The starting design was a 118-residue nanobody that sat with all three CDR loops against a largely helical face of a CARD domain-containing protein from Sinocyclocheilus.

Target: LKMAEIIVKNKLNLIKWLSSDHVILLQHVQVNQLIPTAQYRELMDMTGKDRVVIKLLDIILGKGENVCRDFLDLLKNDDVNELYPELRGWIKTVDTKDNALCTLIERPKLYSFIPYRHVKNRLKVHLVKLWLIFS

Starting nanobody: QVQLVESGGGLVRPGGSLRLSCAASGSDSRISVMGWYRQAPGKQRELVARISRYGDTEYADSVKGRFTISRDNAKNAVYLQMNSLKPEDTAVYYCNAPSLLRSSGSYWGQGTQVTVSS

Predicted starting complex, target first:
Amino acid sequence: LKMAEIIVKNKLNLIKWLSSDHVILLQHVQVNQLIPTAQYRELMDMTGKDRVVIKLLDIILGKGENVCRDFLDLLKNDDVNELYPELRGWIKTVDTKDNALCTLIERPKLYSFIPYRHVKNRLKVHLVKLWLIFS
Amino acid sequence: QVQLVESGGGLVRPGGSLRLSCAASGSDSRISVMGWYRQAPGKQRELVARISRYGDTEYADSVKGRFTISRDNAKNAVYLQMNSLKPEDTAVYYCNAPSLLRSSGSYWGQGTQVTVSS
Repeated sequence: LKMAEIIVKNKLNLIKWLSSDHVILLQHVQVNQLIPTAQYRELMDMTGKDRVVIKLLDIILGKGENVCRDFLDLLKNDDVNELYPELRGWIKTVDTKDNALCTLIERPKLYSFIPYRHVKNRLKVHLVKLWLIFS
Repeated sequence: QVQLVESGGGLVRPGGSLRLSCAASGSDSRISVMGWYRQAPGKQRELVARISRYGDTEYADSVKGRFTISRDNAKNAVYLQMNSLKPEDTAVYYCNAPSLLRSSGSYWGQGTQVTVSS
């Protein structure tokens, strides 16, 4: 549940950042069909911008990891995040990729060499500058 | 990258039927919406039908009631059943999936020709 954890950990910030223009956000959500049309209509009928964003995030969290990742990817789109300056800086730090082939991917032969490393240090090669993952 | 491969086009008489298929493959196979566009010679490419992973559909007015889009999420495949075909349905049909990360990006298939002629 990696993507959902990112959303939950940052939920209060996301509510703050996205509430300033929640109607435009919902258009991007609808056009990309991130949630069922019936739920989109439910959100458009609600009042209270914070309530709308809270409900949207809860719906996305309930849809599973792939939808959570799709939502974070949507926020990475410049057309979306240009409306939210604080989000824009933060979303660039979020890694939404499936990291199943990290050693092969890093082989642009160029930047990295593949040092033999202590696999026990898997504390989180995951998100950080580590990029190794798995344990 | 996502690759879209269409099949099922061909020549059919007016009133006939065809079923188009499109399968998506590639390293990023998370696709929230897929659909079909068509382009006749000298015309702009137009939406025919699209369907979300939830089954929500949209059809062009000119095909409502005659075409049915469906989707198999396990296969990342979309199908267009075209019934009661008319000569004006003649076009190259393209499979499409929008990209979430690119402002104007989409993945397109190579197209499959549908010709409705007596």

The structures were all modeled, so every effect on binding was a prediction and none a measurement. Numbering ran sequentially along each chain, with no antibody scheme.

In CDR1, Arg30 formed salt bridges with target Asp70 and Asp73, beside target Arg69. Binder Val33 and Ser52 lay against target Gln33. In CDR2, Arg53 paired with target Asp70, while Tyr54 and Asp56 covered the target stretch from Leu34 to Thr37. CDR3 rested on target Asn32, Asp70, Asp73 and Asn77, mainly through its Leu100.

## Step 1: positions 54 and 103

The first swaps were p.Tyr54Gly and p.Ser103Asn. Tyr54 had packed against target Leu34, Ile35, Pro36 and Lys63 and hydrogen-bonded to the Leu34 backbone; Ser103 had bonded to target Asn77. The resulting nanobody was predicted to bind far more loosely than the start, which remained the parent sequence. No reliable pose emerged. Losing the ring was a plausible cause, though the swaps could not be separated.

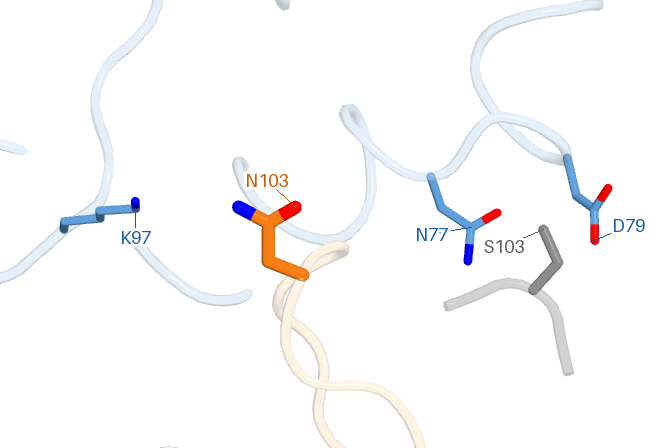
The p.Ser103Asn swap on the earlier pose, old side chain gray and new orange, with target Asn77, Asp79 and Lys97 in blue. Here and below, any dashes link polar atoms that lie close in one sampled model; the text goes by what most predictions agree on, which may be fewer bonds.

## Step 2: positions 52 and 54

Here p.Ser52His replaced the serine against target Gln33, and p.Tyr54Leu the ring over target Leu34 to Pro36. In predicted binding, the advantage went heavily to the parent sequence. The variant could not be placed with confidence. Histidine may have been too bulky, or leucine a poor substitute for a flat ring.

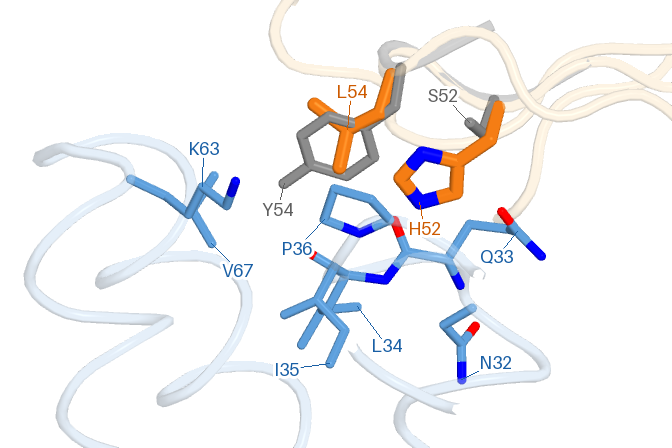
The p.Ser52His and p.Tyr54Leu swaps on the earlier pose, with target Gln33 to Pro36 and Lys63.

## Step 3: positions 54, 100 and 103

This step combined p.Tyr54Leu with p.Leu100Arg and p.Ser103Glu. Leu100 had lain against target Asn32, Asp70 and Asp73, and its backbone, like Ser103, had bonded to target Asn77. The computed effect on binding was severely detrimental. With no dependable pose, I could only suspect the missing ring again, or the new charges in CDR3.

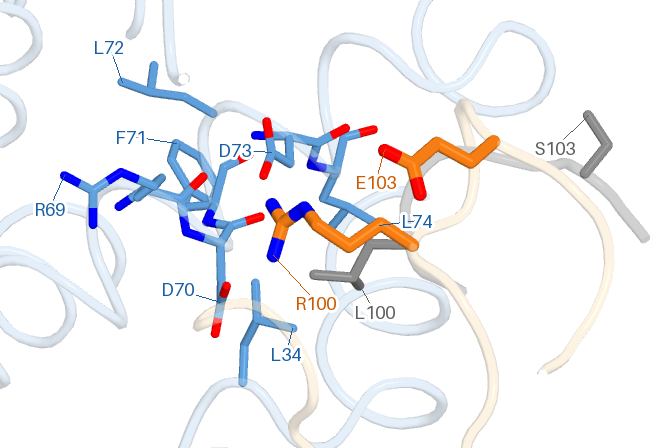
The p.Leu100Arg and p.Ser103Glu swaps on the earlier pose, with target Leu34 and Arg69 to Leu74.

## Step 4: positions 54, 58 and 101

Next came p.Tyr54Phe, p.Glu58Asn and p.Leu101Val. Tyr54 had bonded to the target Leu34 backbone, Leu101 had leaned on target Asp73, and Glu58 had no regular partner. The result was a tighter predicted binder, and it became the parent sequence.

In a shifted pose, Phe54 still covered target Leu34, Ile35 and Pro36, suggesting that this nonpolar patch needed the ring more than the hydroxyl. Val101 grazed target Asp73 and Asn77, and Asn58 remained unengaged. No single swap could take the credit.

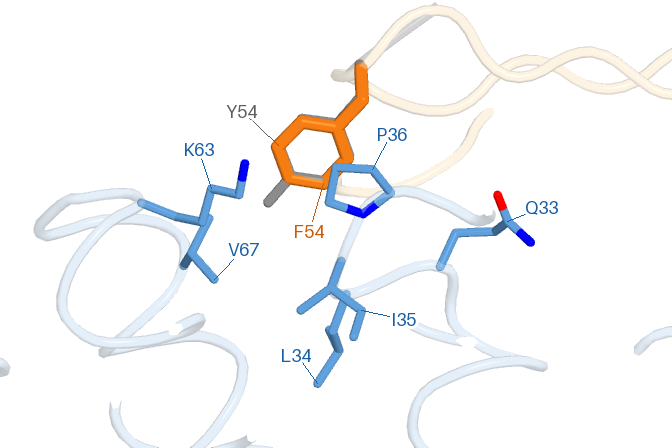
The p.Tyr54Phe swap on the new pose, with target Leu34, Ile35, Pro36 and Lys63.

## Step 5: positions 101 and 103

The swaps p.Val101Asn and p.Ser103Gln replaced the valine grazing target Asp73 and Asn77 and a serine that now lacked a steady partner. Set against the variant, the parent sequence held the predicted advantage. The pose moved, with Asn101 against target Asp73 and Gln103 brushing target Asn77 to Asp79. Both amides may have shed water without earning hydrogen bonds in return.

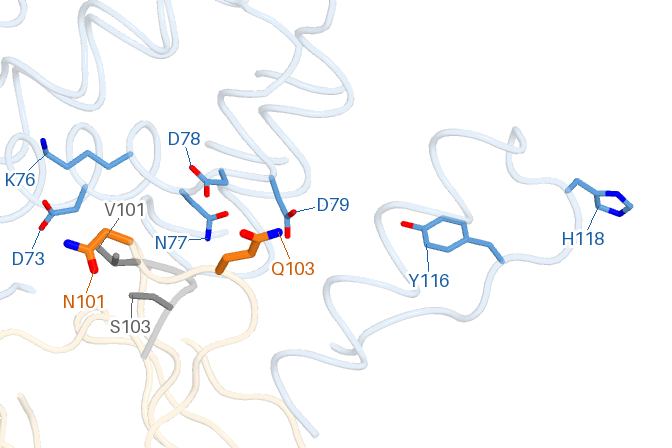
The p.Val101Asn and p.Ser103Gln swaps, with target Asp73 and Lys76 to Asp79.

## Step 6: positions 52, 56 and 103

This variant carried p.Ser52Tyr, p.Asp56Glu and p.Ser103Asn. Ser52 had touched target Gln33, Asp56 had hydrogen-bonded to the backbone and side chain of target Thr37, and Ser103 had been free. The effect on modeled binding was strongly unfavorable, and no convincing pose was found. Tyrosine may have crowded target Gln33, or the longer glutamate overshot Thr37.

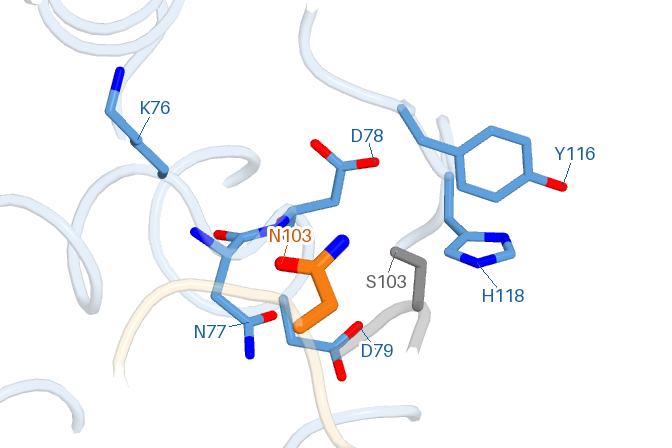
The p.Ser103Asn swap on the earlier pose, with target Lys76 to Asp79.

## Step 7: position 103

It was p.Ser103Leu alone that was evaluated here, at the same unengaged serine, and the product was predicted to bind more loosely than the parent sequence. Leu103 only skimmed target Asn77 and Asp79. As the pose shifted, binder Arg50 lost its bond to the target Val31 backbone, and binder Leu100 left target Asp73. A greasy side chain probably suited this polar edge poorly.

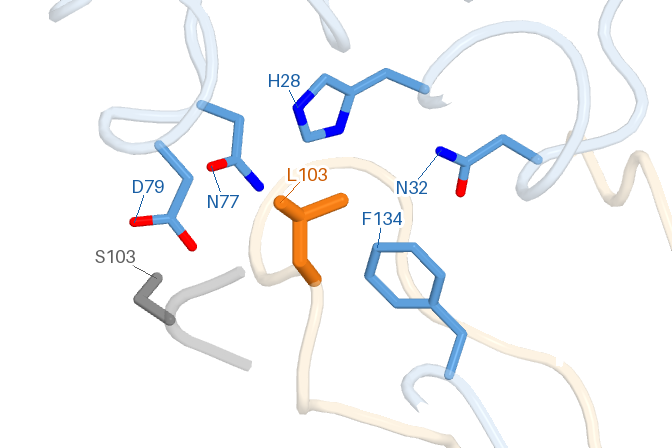
The p.Ser103Leu swap on the new pose, with target Asn32, Asn77 and Asp79.

## Step 8: position 30

The swap p.Arg30Ser removed an arginine that had bridged to target Asp70 and Asp73 while pressing on target Asn66 and Arg69. Against the parent sequence, the predicted advantage went to the variant, which was carried forward.

Ser30 scarcely reached target Asn66. In the adjusted pose, binder Phe54 gained target Lys63, while binder Leu100 lost a contact with target Leu34. Repulsion from target Arg69, with the cost of ordering a long side chain, may have outweighed the salt bridges.

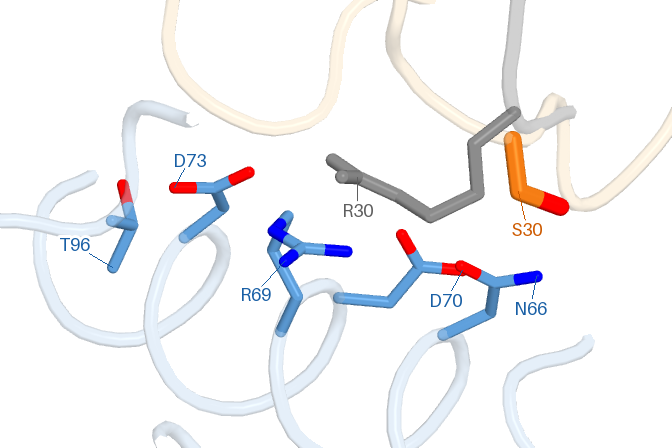
The p.Arg30Ser swap, with target Asn66, Arg69, Asp70 and Asp73.

## Step 9: positions 53 and 101

This step paired p.Arg53Thr with p.Val101Ile. Arg53 had lain on target Val67 and formed a salt bridge with Asp70; Val101 had rested on target Asp73. The expected effect on binding was very damaging, and the pose became uncertain. I suspected the lost charge pair more than the modest enlargement of valine, but neither was tested alone.

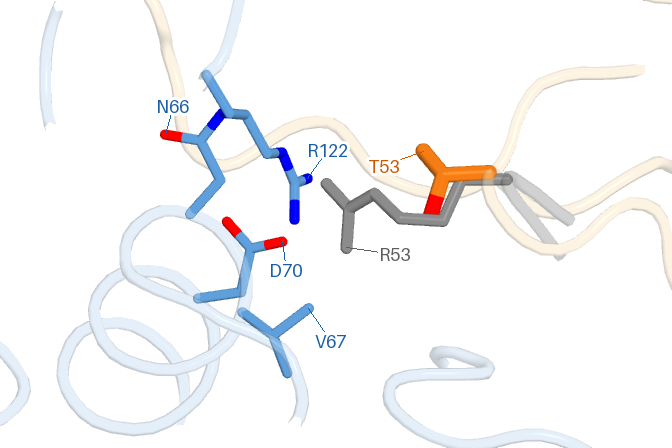
The p.Arg53Thr swap, with target Asn66, Val67 and Asp70.

## Step 10: positions 32, 101 and 105

Under evaluation were p.Ser32Thr, p.Val101Leu and p.Gly105Ala. Ser32 had bonded to the target Asn32 backbone, Val101 had touched target Asp73, and Gly105 had no lasting contact. The resulting binder was modeled as looser than the parent sequence.

Thr32 kept its bond and reached target Asp70, Leu101 added target Lys76, and Ala105 stayed unengaged. But the pose shifted and binder Phe54 lost target Lys63, so the added bulk may have compromised the fit elsewhere.

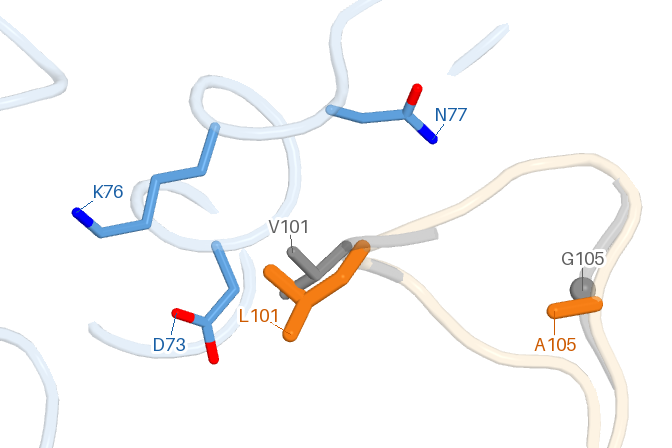
The p.Val101Leu and p.Gly105Ala swaps, with target Asp73, Lys76 and Asn77.

## Step 11: positions 98 and 101

The swaps p.Pro98Arg and p.Val101Ser replaced a proline just reaching target Asn32 and the valine on target Asp73. The computed comparison favored the parent sequence by a wide margin.

Arg98 hydrogen-bonded to target Asn32, but Ser101 hardly met target Asp73. The nanobody shifted, its Leu100 losing both the packing on target Asp73 and the bond to Asn77, and its Phe54 losing target Lys63. Proline may have been holding CDR3 in shape.

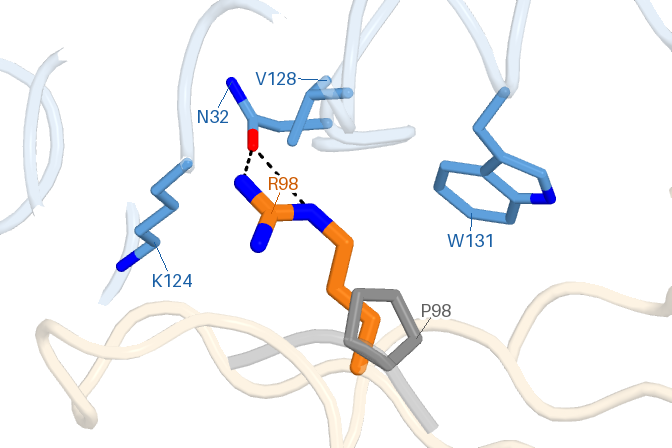
The p.Pro98Arg swap on the new pose, with target Asn32, Lys124, Val128 and Trp131.

## Step 12: positions 30 and 33

In CDR1, p.Ser30Tyr and p.Val33Ala changed the serine brushing target Asn66 and the valine against target Gln33. Their predicted effect was sharply detrimental. Tyr30 settled on target Asn66 and Asp70, Ala33 nearly lost target Gln33, and binder Phe54 slipped off target Lys63 as the pose moved. Added bulk at one site and a gap at the other may have unseated the loop.

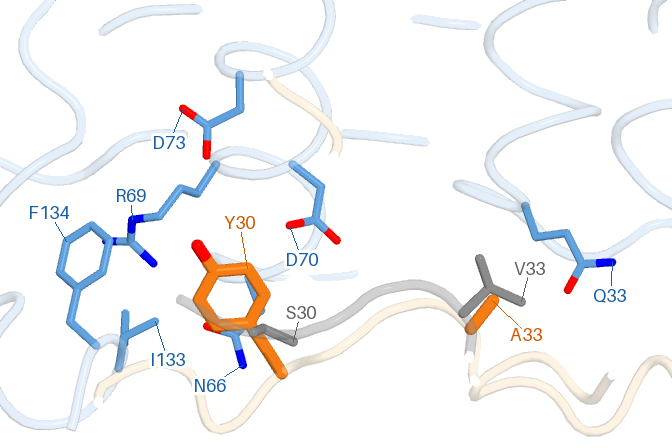
The p.Ser30Tyr and p.Val33Ala swaps, with target Gln33, Asn66 and Asp70.

## Step 13: positions 28 and 99

Next were p.Asp28Asn and p.Ser99Asp. Asp28 had made glancing contact with target Asp98, and Ser99 had no consistent partner. The variant was predicted to bind more tightly than the parent sequence, and replaced it.

Asn28 made no stable contact, and Asp99 just reached target Asn77. Elsewhere, binder Val33 gained target Asn32, and the binder's Ser104 backbone bonded to target Asp79. Removing a negative charge near target Asp98 may have helped, but the swapped residues' own contacts explained little.

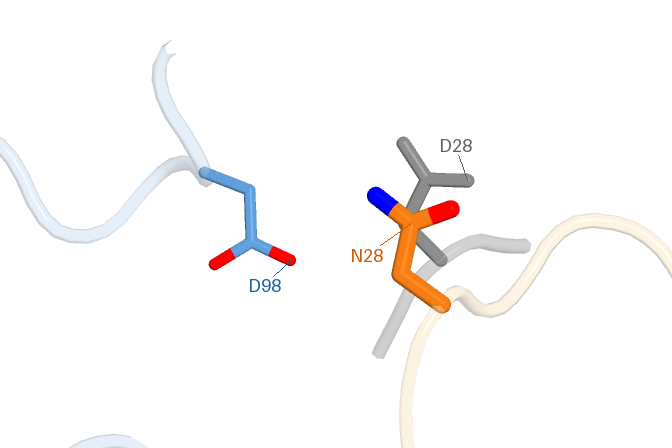
The p.Asp28Asn swap, with target Asp98.

## Step 14: positions 30, 52 and 56

The swaps p.Ser30Tyr, p.Ser52Arg and p.Asp56Glu altered residues that had met target Asn66, Gln33 and Thr37, respectively. In modeled binding, the parent sequence came out far ahead.

The nanobody adopted a different pose. Tyr30 bonded to target Asp70, Arg52 bridged to target Asp70 and Asp98, and Glu56 bonded to the target Asp98 backbone. However, Arg52 lay near target Arg69 and Glu56 near target Asp73. These like-charge pairings and the lost hold on target Thr37 probably outweighed the new bonds.

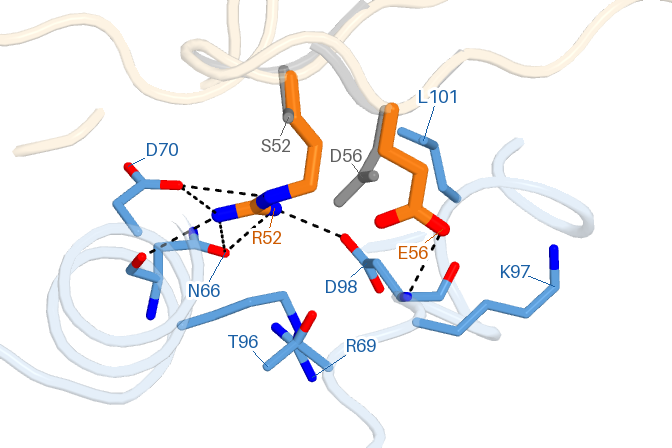
The p.Ser52Arg and p.Asp56Glu swaps on the new pose, with target Asn66, Arg69, Asp70 and Asp98.

## Step 15: position 52

On its own, p.Ser52Leu replaced the serine against target Gln33. The effect on predicted binding was strongly detrimental. Leu52 still touched target Gln33, but from a different pose. This suggested too little room for a large side chain, consistent with the variants carrying histidine, tyrosine or arginine here.

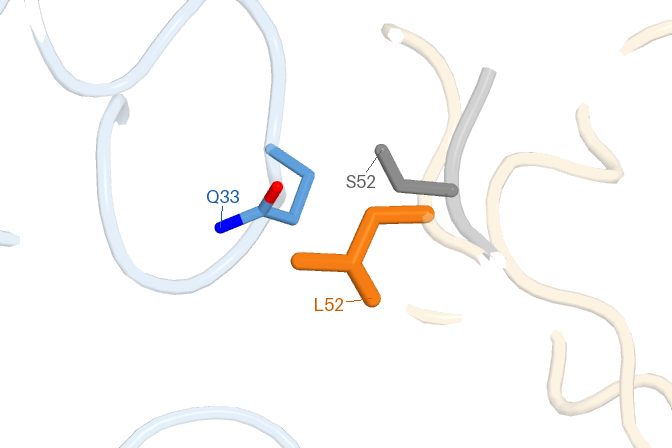
The p.Ser52Leu swap on the new pose, with target Gln33.

## What the target wanted

The best design came from step 13 and was predicted to bind far better than the start, through a confidently modeled interface. It carried p.Asp28Asn, p.Arg30Ser, p.Tyr54Phe, p.Glu58Asn, p.Ser99Asp and p.Leu101Val.

Final nanobody: QVQLVESGGGLVRPGGSLRLSCAASGSNSSISVMGWYRQAPGKQRELVARISRFGDTNYADSVKGRFTISRDNAKNAVYLQMNSLKPEDTAVYYCNAPDLVRSSGSYWGQGTQVTVSS

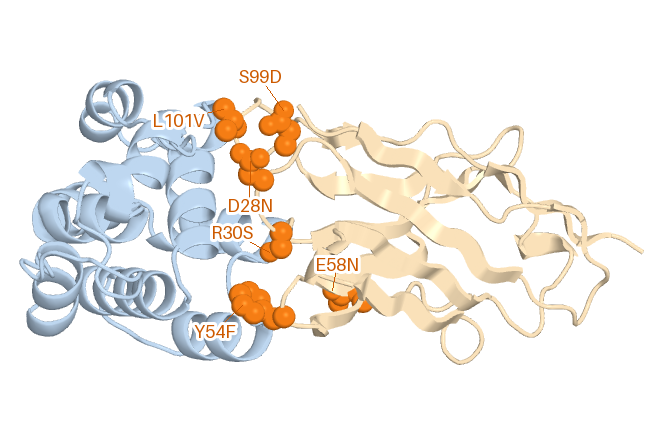
The final complex, with the target pale blue, the binder pale orange and side chains that differ from the start as orange spheres.

The predictions favored a CDR2 with a small residue at 52 against target Gln33, arginine at 53 for target Asp70, an aromatic ring at 54 over target Ile35, Pro36 and Lys63, and aspartate at 56 for target Thr37. Of these, only position 52 was tested alone. In CDR1 they favored serine over arginine at 30, near target Arg69, with binder Ser32 and Val33 meeting target Asn32 and Gln33.

In CDR3, the favored design kept Pro98 and set Leu100 and Val101 against target Asp73. Backbone groups of binder Leu100 and Arg102 bonded to target Asn77, and the small, polar Ser103 and Ser104 to target Asp79.

The predictions argued against bulk at binder position 52, leucine at 103 and, less directly, losing the ring at 54 or the charge at 53. They also disfavored new contacts, even salt bridges, that came with a like charge nearby or displaced the loops from their existing holds.